# Nanobody edits against a DUF4160 domain-containing protein

The target is a DUF4160 domain-containing protein from the Telluria group.

Target sequence: MATLLRLRGYRFYFHSQVTGEPPHLHVDKDRKSAKFWIESATVVRNVGFSALEVREIVRIIVEYRLDFLRIWNDYFEDA

Starting nanobody, numbered sequentially along the chain: EVQLVESGGGLVQPGGSLRLSCAASGSLPGIFSMAWYRQAPGKGRELVAGIVQGWFINYADSVKGRFTISRDNAKNTLYLQMNSLRPEDTAVYYCAFEKVDVRRGESKEYWGQGTLVTVSS

Modelled complex:
């Protein structure tokens, strides 16, 4: 995995392997985990996060969206 | 096979400054991120500052405006400039690099030994 950001106990990361999916990231905290599309900042899968926590995560994704997309593109090297 | 060596820790009064260095050697291609972490006695290790892919810089809220992360690619050295130090900054500071192999889907973290920073009058 490739860690992008650690903030307020959340860890935002990419899986290390090419998936063919649109830009997405994973978030974990303790035993909770979730997957989000970066461009829409929408949850794909949520295991254990509360609605309040999901909203907090979405705010963070929206704040860093362009940075996360640039890291995604650089990480997978679309050339 | 990345080796990291921290230096620059020490005892400093509140309001003082220190500059930490992390010298990296070994197989450096594939470094995804470089970061400083710290761990105070009885507490978990926390991110202080990081650089992802050489350009995406992030700081913990508690150090924003006081600490600056930077690097010297020619010397393969990561720095942390710490200004306006407070007693709560007292911790062992660790340098960490994450190396990623996208084709193999593998990643590995490399850590230094840590350098102690004590902020006390």
């Amino acid at each position: 995995m490739a860690t992008l950001l650690r903030l307020r106990g959340y860890r935002f990361y990419f899986h290390s392997q090419v998936t063919g999916e649109p830009p997405h990231l994973h978030v974990d905290k303790d035993r909770k985990s979730a997957k989000f599309w970066i461009e829409s900042a929408t949850v794909v899968r949520n295991v254990g996060f509360s609605a309040l926590e999901v909203r907090e995560i979405v705010r963070i994704i929206v704040e860093y969206r362009l940075d996360f997309l640039r890291i995604w593109n650089d990480y997978f090297e679309d050339a | 096979e990345v080796q990291l060596v921290e230096s620059g820790g020490g005892l400093v009064q509140p309001g003082g400054s220190l500059r930490l260095s992390c010298a990296a050697s070994g197989s450096l291609p594939g470094i995804f991120s470089m970061a400083w972490y710290r761990q105070a006695p009885g507490k978990g290790r926390e991110l202080v500052a990081g650089i992802v892919q050489g350009w995406f810089i992030n700081y913990a809220d508690s150090v924003k405006g006081r600490f600056t992360i930077s690097r010297d690619n020619a010397k393969n050295t990561l720095y942390l400039q710490m200004n306006s130090l407070r007693p709560e900054d007292t911790a062992v500071y660790y340098c960490a690099f994450e190396k990623v192999d996208v084709r193999r889907g593998e990643s590995k973290e490399y850590w230094g030994q840590g350098t102690l920073v004590t902020v006390s009058s």

Binding has not been measured, and all structures and effects described here are computed predictions.

## 1. F56W

The F56W edit in CDR2 is predicted to compromise affinity. In the starting design, which is the first template, F56 lies against Y64, D67, F68 and I71 on a target helix. Tryptophan keeps these partners, reaches target L5 and hydrogen-bonds to D67. The added contacts do not explain the loss, although the larger ring may fit less comfortably. F56 stays.

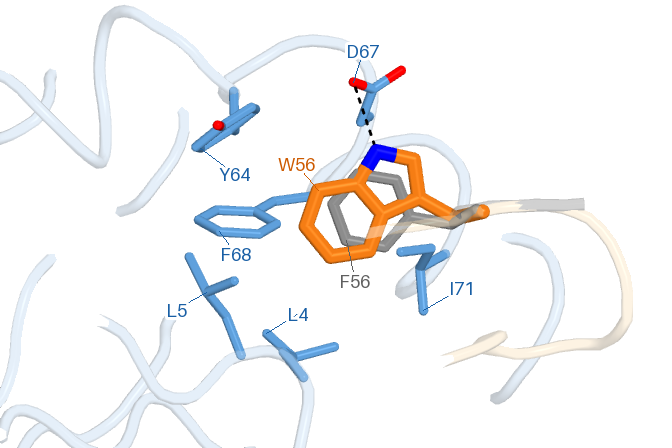
F56W beside target L5, Y64, D67, F68 and I71, with the old side chain gray, the new one orange and target residues blue. Here and below, any dashes link polar atoms that lie close in one sampled model; the text counts only contacts that most of the models share.

## 2. F56Y

In the model, F56Y seems to diminish affinity sharply. The variant has no reliable placement on the target, so its contacts cannot be read. Tyrosine adds only a hydroxyl, which may be costly to bury among target Y64, F68 and I71. Both replacements enlarge the side chain and add a polar group, suggesting a site suited to plain phenylalanine. The template is unchanged.

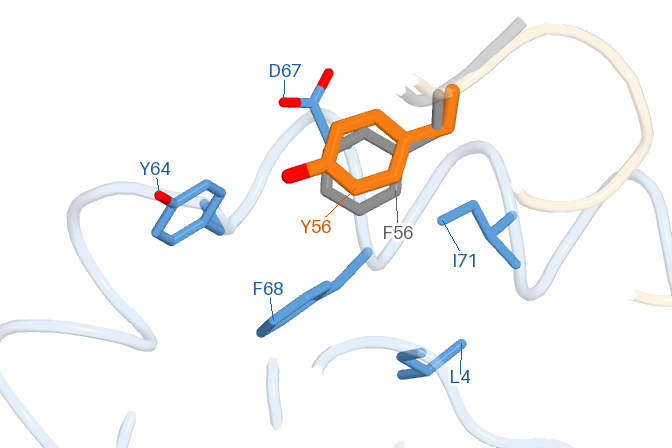
F56Y with target L4, Y64, D67, F68 and I71.

## 3. N58P and V102L

The predicted effect of N58P in CDR2 with V102L in CDR3 is much weaker binding. In the template, N58 touches L5 on a target strand, while V102 rests against the helical target residues Y75 and F76. The variant yields no dependable complex. Proline removes a backbone NH and could distort the nanobody locally, but its effect cannot be separated from that of leucine. Neither edit is kept.

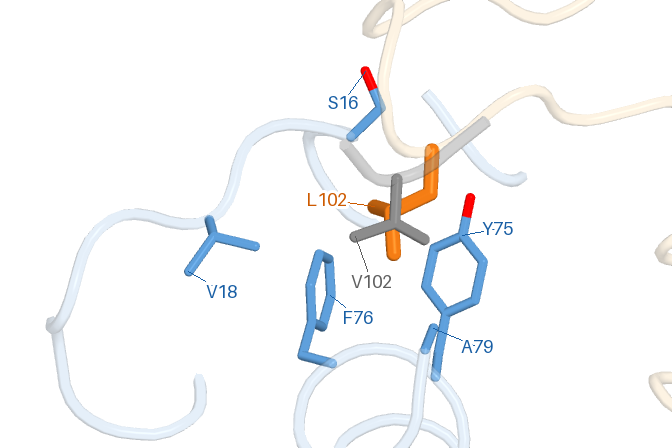
V102L with target S16, V18, Y75, F76 and A79.

## 4. P29Y and Q53R

Together, P29Y in CDR1 and Q53R in CDR2 are predicted to spare affinity. Binder position 29 has no persistent target contact with either side chain. R53 preserves the glutamine's contact with target I71 and adds a salt bridge to target D78, while binder F32 gains target F14. A salt bridge to a loop residue may be too exposed to water to add much. The template stays as it is.

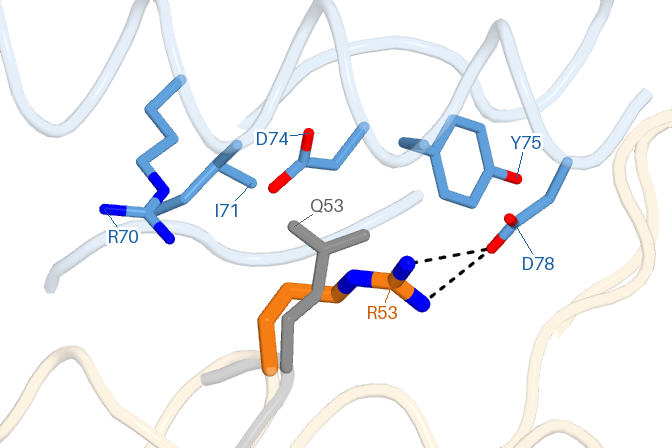
Q53R with target R70, I71, D74, Y75 and D78.

## 5. E98D

E98D in CDR3 seems to leave predicted affinity intact. E98 touches target A2 and hydrogen-bonds to the backbone of target T3, at the start of the strand. Aspartate has the same charge but is one methylene shorter and holds neither contact steadily. These interactions therefore appear to contribute little in this template. With no gain from the edit, E98 remains.

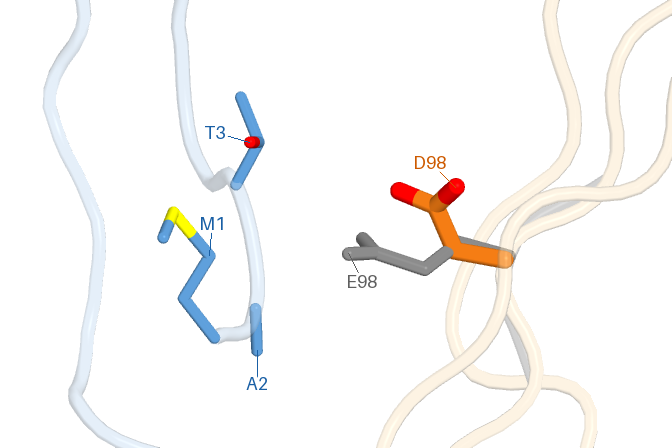
E98D with target M1, A2 and T3.

## 6. V52I and N58E

The expected effect of V52I with N58E, both in CDR2, is weaker binding. V52 bridges the target's strand and helix through L4 and I71, whereas I52 touches only the strand, at T3, L4 and L5. E58 trades contact with target L5 for a salt bridge to target R6.

The whole nanobody shifts. Its I31 meets target I71 and D74, and its Q53 hydrogen-bonds to the target's T3 backbone, but its F32 loses target A2, I71 and Y75. That lost hydrophobic contact may outweigh the gains, though neither edit can be singled out. Both are dropped.

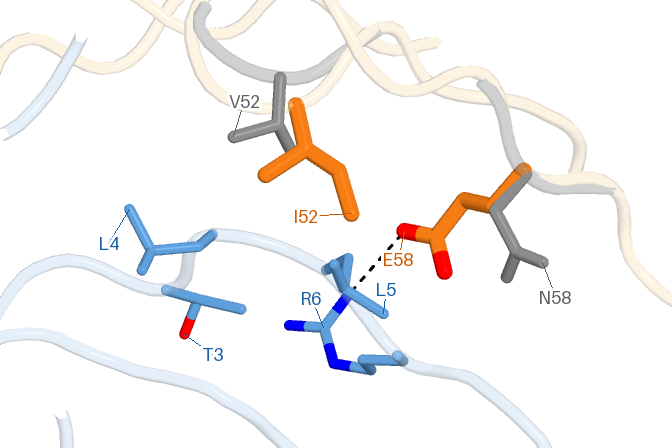
V52I and N58E with target T3, L4, L5 and R6, the old binder superimposed on the new pose.

## 7. F32I and G105L

Combining F32I in CDR1 with G105L in CDR3 severely compromises predicted affinity. The template's F32 spans target A2, L4, I71 and Y75, and its G105 only grazes target loop residues S16 and Q17. The model cannot place the variant with confidence. Isoleucine may cover the hydrophobic patch less well than a ring, or leucine may constrain a loop that relies on glycine's flexibility. Neither is carried forward.

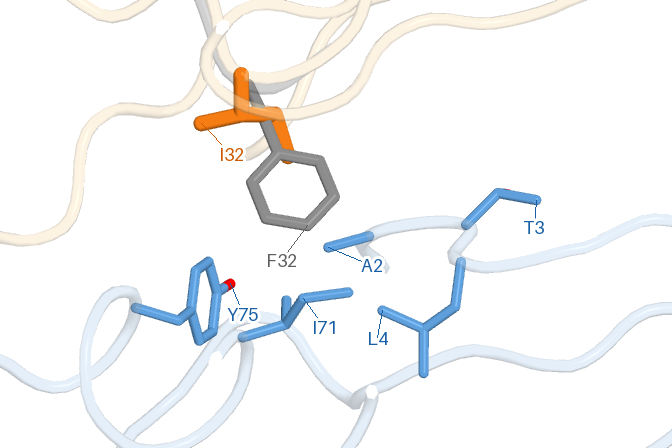
F32I with target A2, T3, L4, I71 and Y75, the variant superimposed on the earlier design's pose.

## 8. Q53K

Q53K seems to leave modelled affinity unchanged. Glutamine at this CDR2 position touches target I71, whereas lysine lies against D74 farther along the helix, without forming a salt bridge. Together with the Q53R variant, this suggests that the position accepts long polar side chains and gains little from positive charge. Q53 is retained.

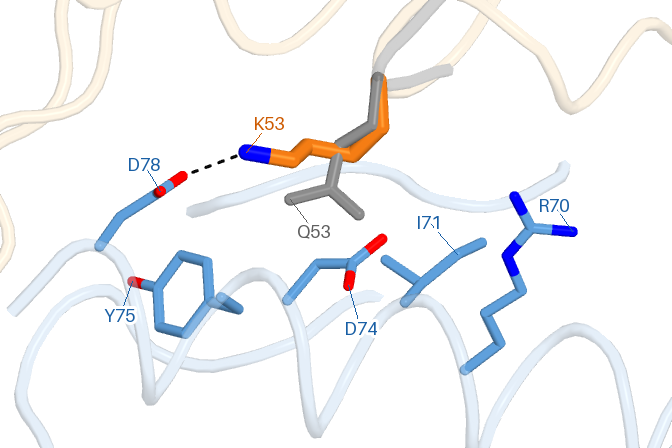
Q53K with target R70, I71, D74, Y75 and D78.

## 9. V100T

The predicted effect of V100T in CDR3 is stronger binding. Valine and threonine both sit against target Y75, so the contacts do not explain the gain. Threonine keeps the branched shape while replacing a methyl with a hydroxyl, which may better suit a partly exposed site beside a tyrosine. This variant becomes the template.

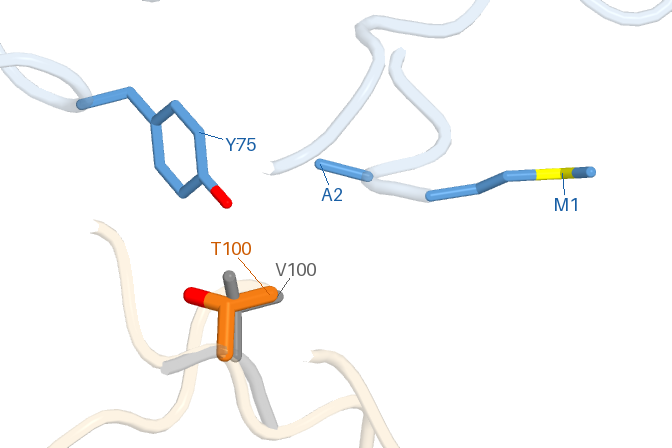
V100T with target M1, A2 and Y75.

## 10. N58L and E98S

N58L in CDR2 with E98S in CDR3 is predicted to compromise affinity heavily. In the template, N58 touches target L5 and E98 hydrogen-bonds to the target's T3 backbone. No credible pose emerges for the variant, which alters contacts at both ends of this strand. E98D lost the same hydrogen bond harmlessly, so that loss alone is an unlikely explanation, but neither edit is isolated here. The V100T template stands.

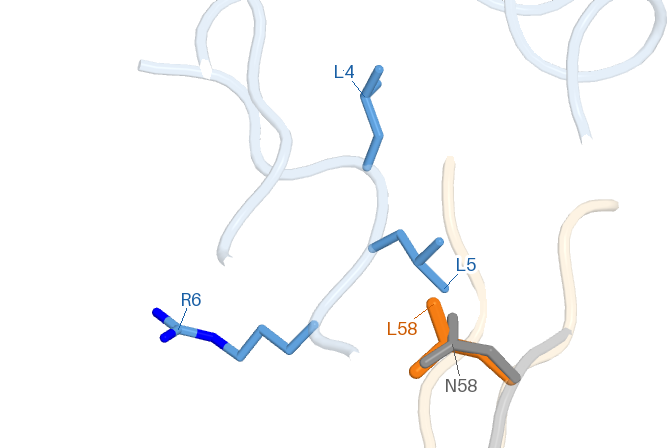
N58L with target L4, L5 and R6, the variant superimposed on the earlier design's pose.

## 11. N58Y

N58Y seems to diminish affinity in the prediction. Asparagine touches only target L5, whereas tyrosine extends along the strand over L4, L5 and R6. An aromatic ring can suit both leucine and the long arm of arginine, so the contacts offer no clear reason for the decline. The edit is not adopted on this template.

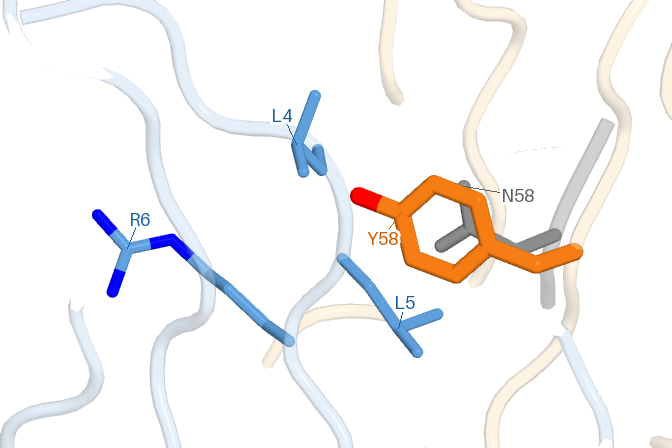
N58Y with target L4, L5 and R6.

## 12. F56Y

The computed effect of F56Y, now on the V100T template, is again far weaker binding. F56 nestles against target Y64, D67, F68 and I71, while the tyrosine variant has no trustworthy pose. The same result on a second background supports the inference that this site accommodates a hydroxyl at the ring tip poorly. F56 stays.

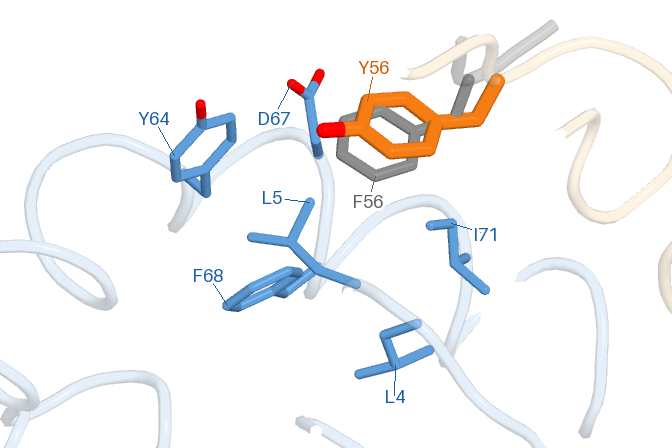
F56Y with target L4, L5, Y64, D67, F68 and I71.

## 13. F32Y and Q53V

F32Y in CDR1 with Q53V in CDR2 greatly compromises predicted affinity. Both original residues touch target I71, and F32 also reaches target A2, L4 and Y75. The variant's position on the target is unresolved. A hydroxyl in this hydrophobic patch is a plausible cause, especially as position 53 has tolerated other changes. Those were long and polar, however, so the short, branched valine could also be responsible. Both edits are discarded.

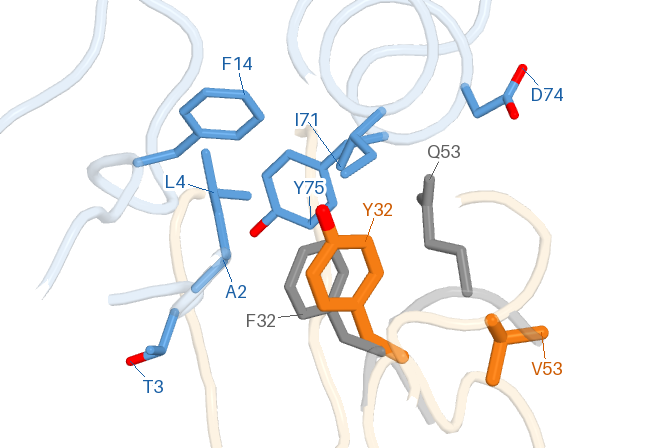
F32Y and Q53V with target A2, T3, L4, F14, I71, D74 and Y75, the variant superimposed on the earlier design's pose.

## 14. V102R

In the model, V102R in CDR3 seems to enhance affinity. V102 touches target Y75 and F76. R102 gives up F76 but stays against Y75 and hydrogen-bonds to its backbone. It also contacts V18 in a target loop, forming a backbone-to-backbone hydrogen bond there.

Elsewhere, binder F32 gains target F14, and binder E98 and T100 gain hydrogen bonds to target T3 and Y75, respectively. Arginine's long nonpolar stem and hydrogen-donating tip may help seat CDR3 at the end of the helix. The template now carries V100T and V102R.

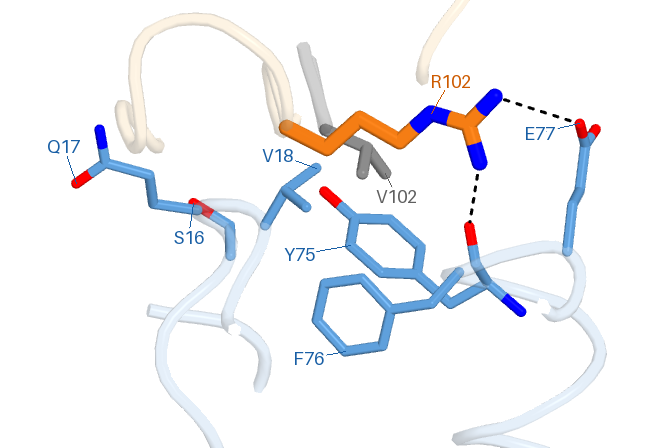
V102R with target S16, Q17, V18, Y75, F76 and E77.

## 15. V52I

The predicted effect of V52I alone is weaker binding. Isoleucine keeps the valine's contacts with target L4 and I71, but binder F56 loses target F68. The extra carbon may crowd the space between strand and helix and ease the neighboring ring away. Both variants containing I52 fare worse, consistent with a tight size limit here. V52 remains.

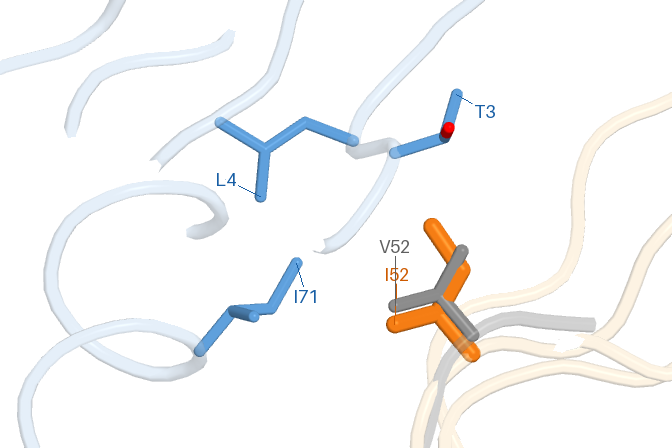
V52I with target T3, L4 and I71.

## 16. W55K

The W55K edit in CDR2 is expected to compromise affinity severely. W55 covers D67, R70 and I71 along the target helix. Lysine gives up all of these for a salt bridge to target D74. A flexible, charged chain probably cannot replace the broad surface that the indole ring buries. The template keeps W55.

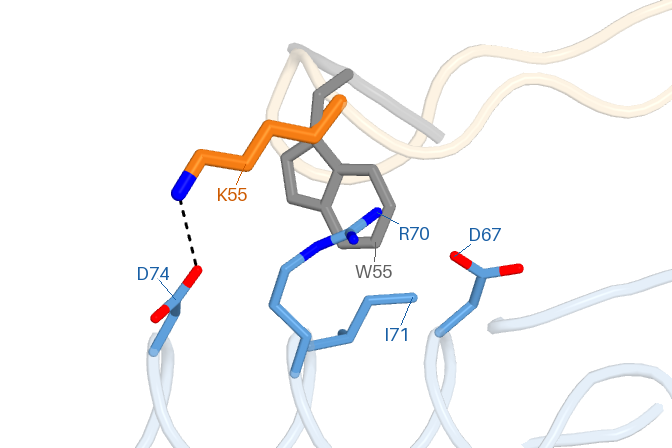
W55K with target D67, R70, I71 and D74.

## 17. D101S

D101S in CDR3 seems to leave computed affinity intact. Aspartate and serine alike make only glancing contact with target S16 and Y75. The negative charge appears dispensable at this peripheral position, although removing it brings no advantage. The template is unchanged.

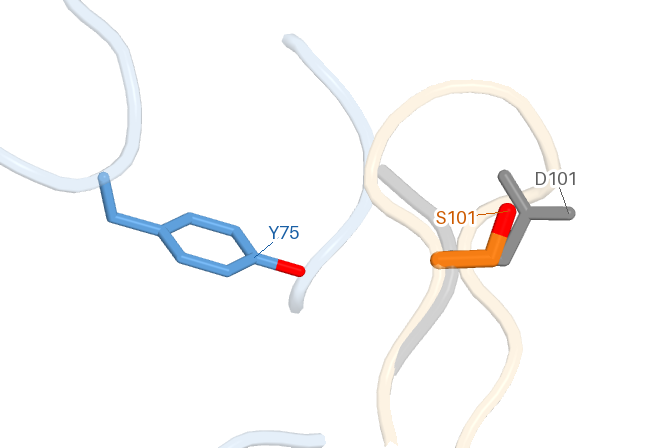
D101S with target Y75.

## 18. E106L

The predicted effect of E106L in CDR3 is that binding gets neither stronger nor weaker. Both residues hydrogen-bond to target S16 through their own backbone, which may explain why a charged and a nonpolar side chain serve equally well. Binder R102 gains contact with target D78, without evident benefit. E106 stays.

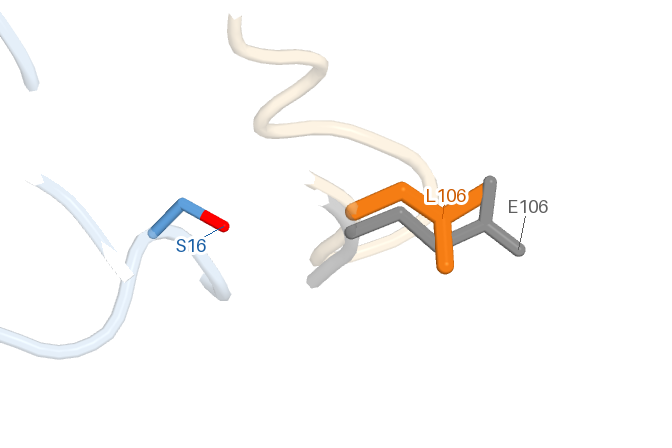
E106L with target S16.

## 19. P29Y and N58Y

P29Y in CDR1 with N58Y in CDR2 is predicted to boost affinity. Binder position 29 again makes no lasting target contact. Y58 keeps the asparagine's contact with target L5, lies along target R6 and hydrogen-bonds to the R6 backbone.

That hydrogen bond was absent when N58Y alone fared worse, and it may contribute here. However, this variant also differs from that one by P29Y, which could affect the shape of CDR1, and by V102R. Neither new edit can take sole credit, and both are carried forward.

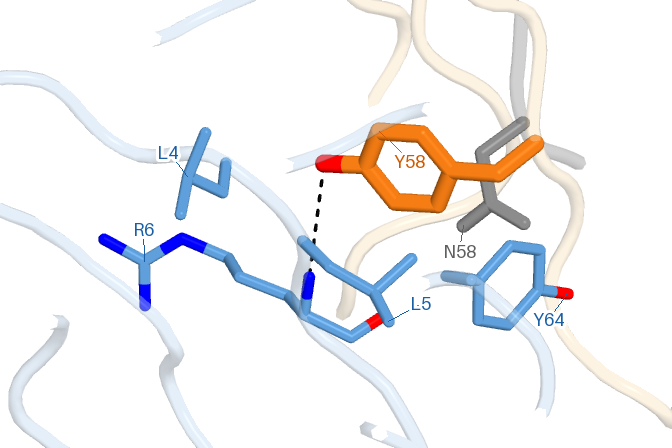
N58Y with target L4, L5, R6 and Y64.

## Final design

The best design carries P29Y, N58Y, V100T and V102R. Its predicted binding is far stronger than that of the starting nanobody, and its interface is modelled with confidence.

Final sequence: EVQLVESGGGLVQPGGSLRLSCAASGSLYGIFSMAWYRQAPGKGRELVAGIVQGWFIYYADSVKGRFTISRDNAKNTLYLQMNSLRPEDTAVYYCAFEKTDRRRGESKEYWGQGTLVTVSS

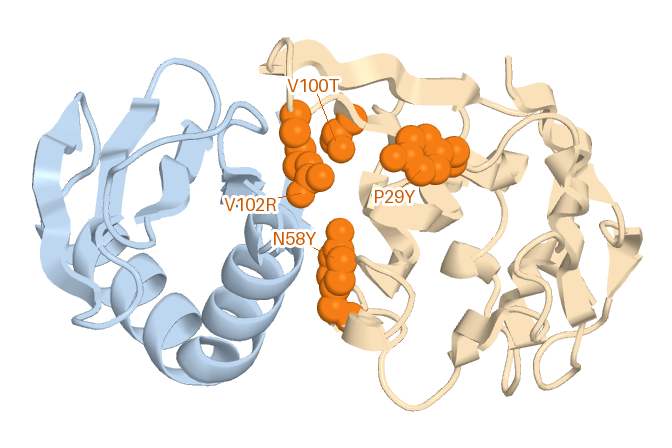
The final complex, with the target pale blue, the binder pale orange and side chains that differ from the start as orange spheres.

## What the predictions favor

The predictions favor a closely fitted hydrophobic core over the target's first strand and the helix face bearing Y64, F68, I71 and Y75. In the binder, this means phenylalanine at 56, tryptophan at 55 and a compact valine at 52 between target L4 and I71. Phenylalanine also appears preferable at 32, although it was only replaced alongside other edits.

Around that core, the models favor side chains that combine surface contact with hydrogen bonding: threonine at 100 and arginine at 102, both against target Y75. Tyrosine at 58, along target L5 and R6, is favored only in the design that also has Y29 and R102. Binder framework residues Y37 and L47 meet target R6, and binder D61 pairs with target R8, but their importance is untested. Binder positions 53, 98, 101 and 106 tolerate some substitution without predicted gain.

The changes to avoid are extra bulk at 52 or 56, a hydroxyl on the ring at 56 and possibly at 32, and trading the aromatic surface at 55 for a charge. No variant that adds a salt bridge improves predicted binding, so additional contacts alone are a poor guide against this target.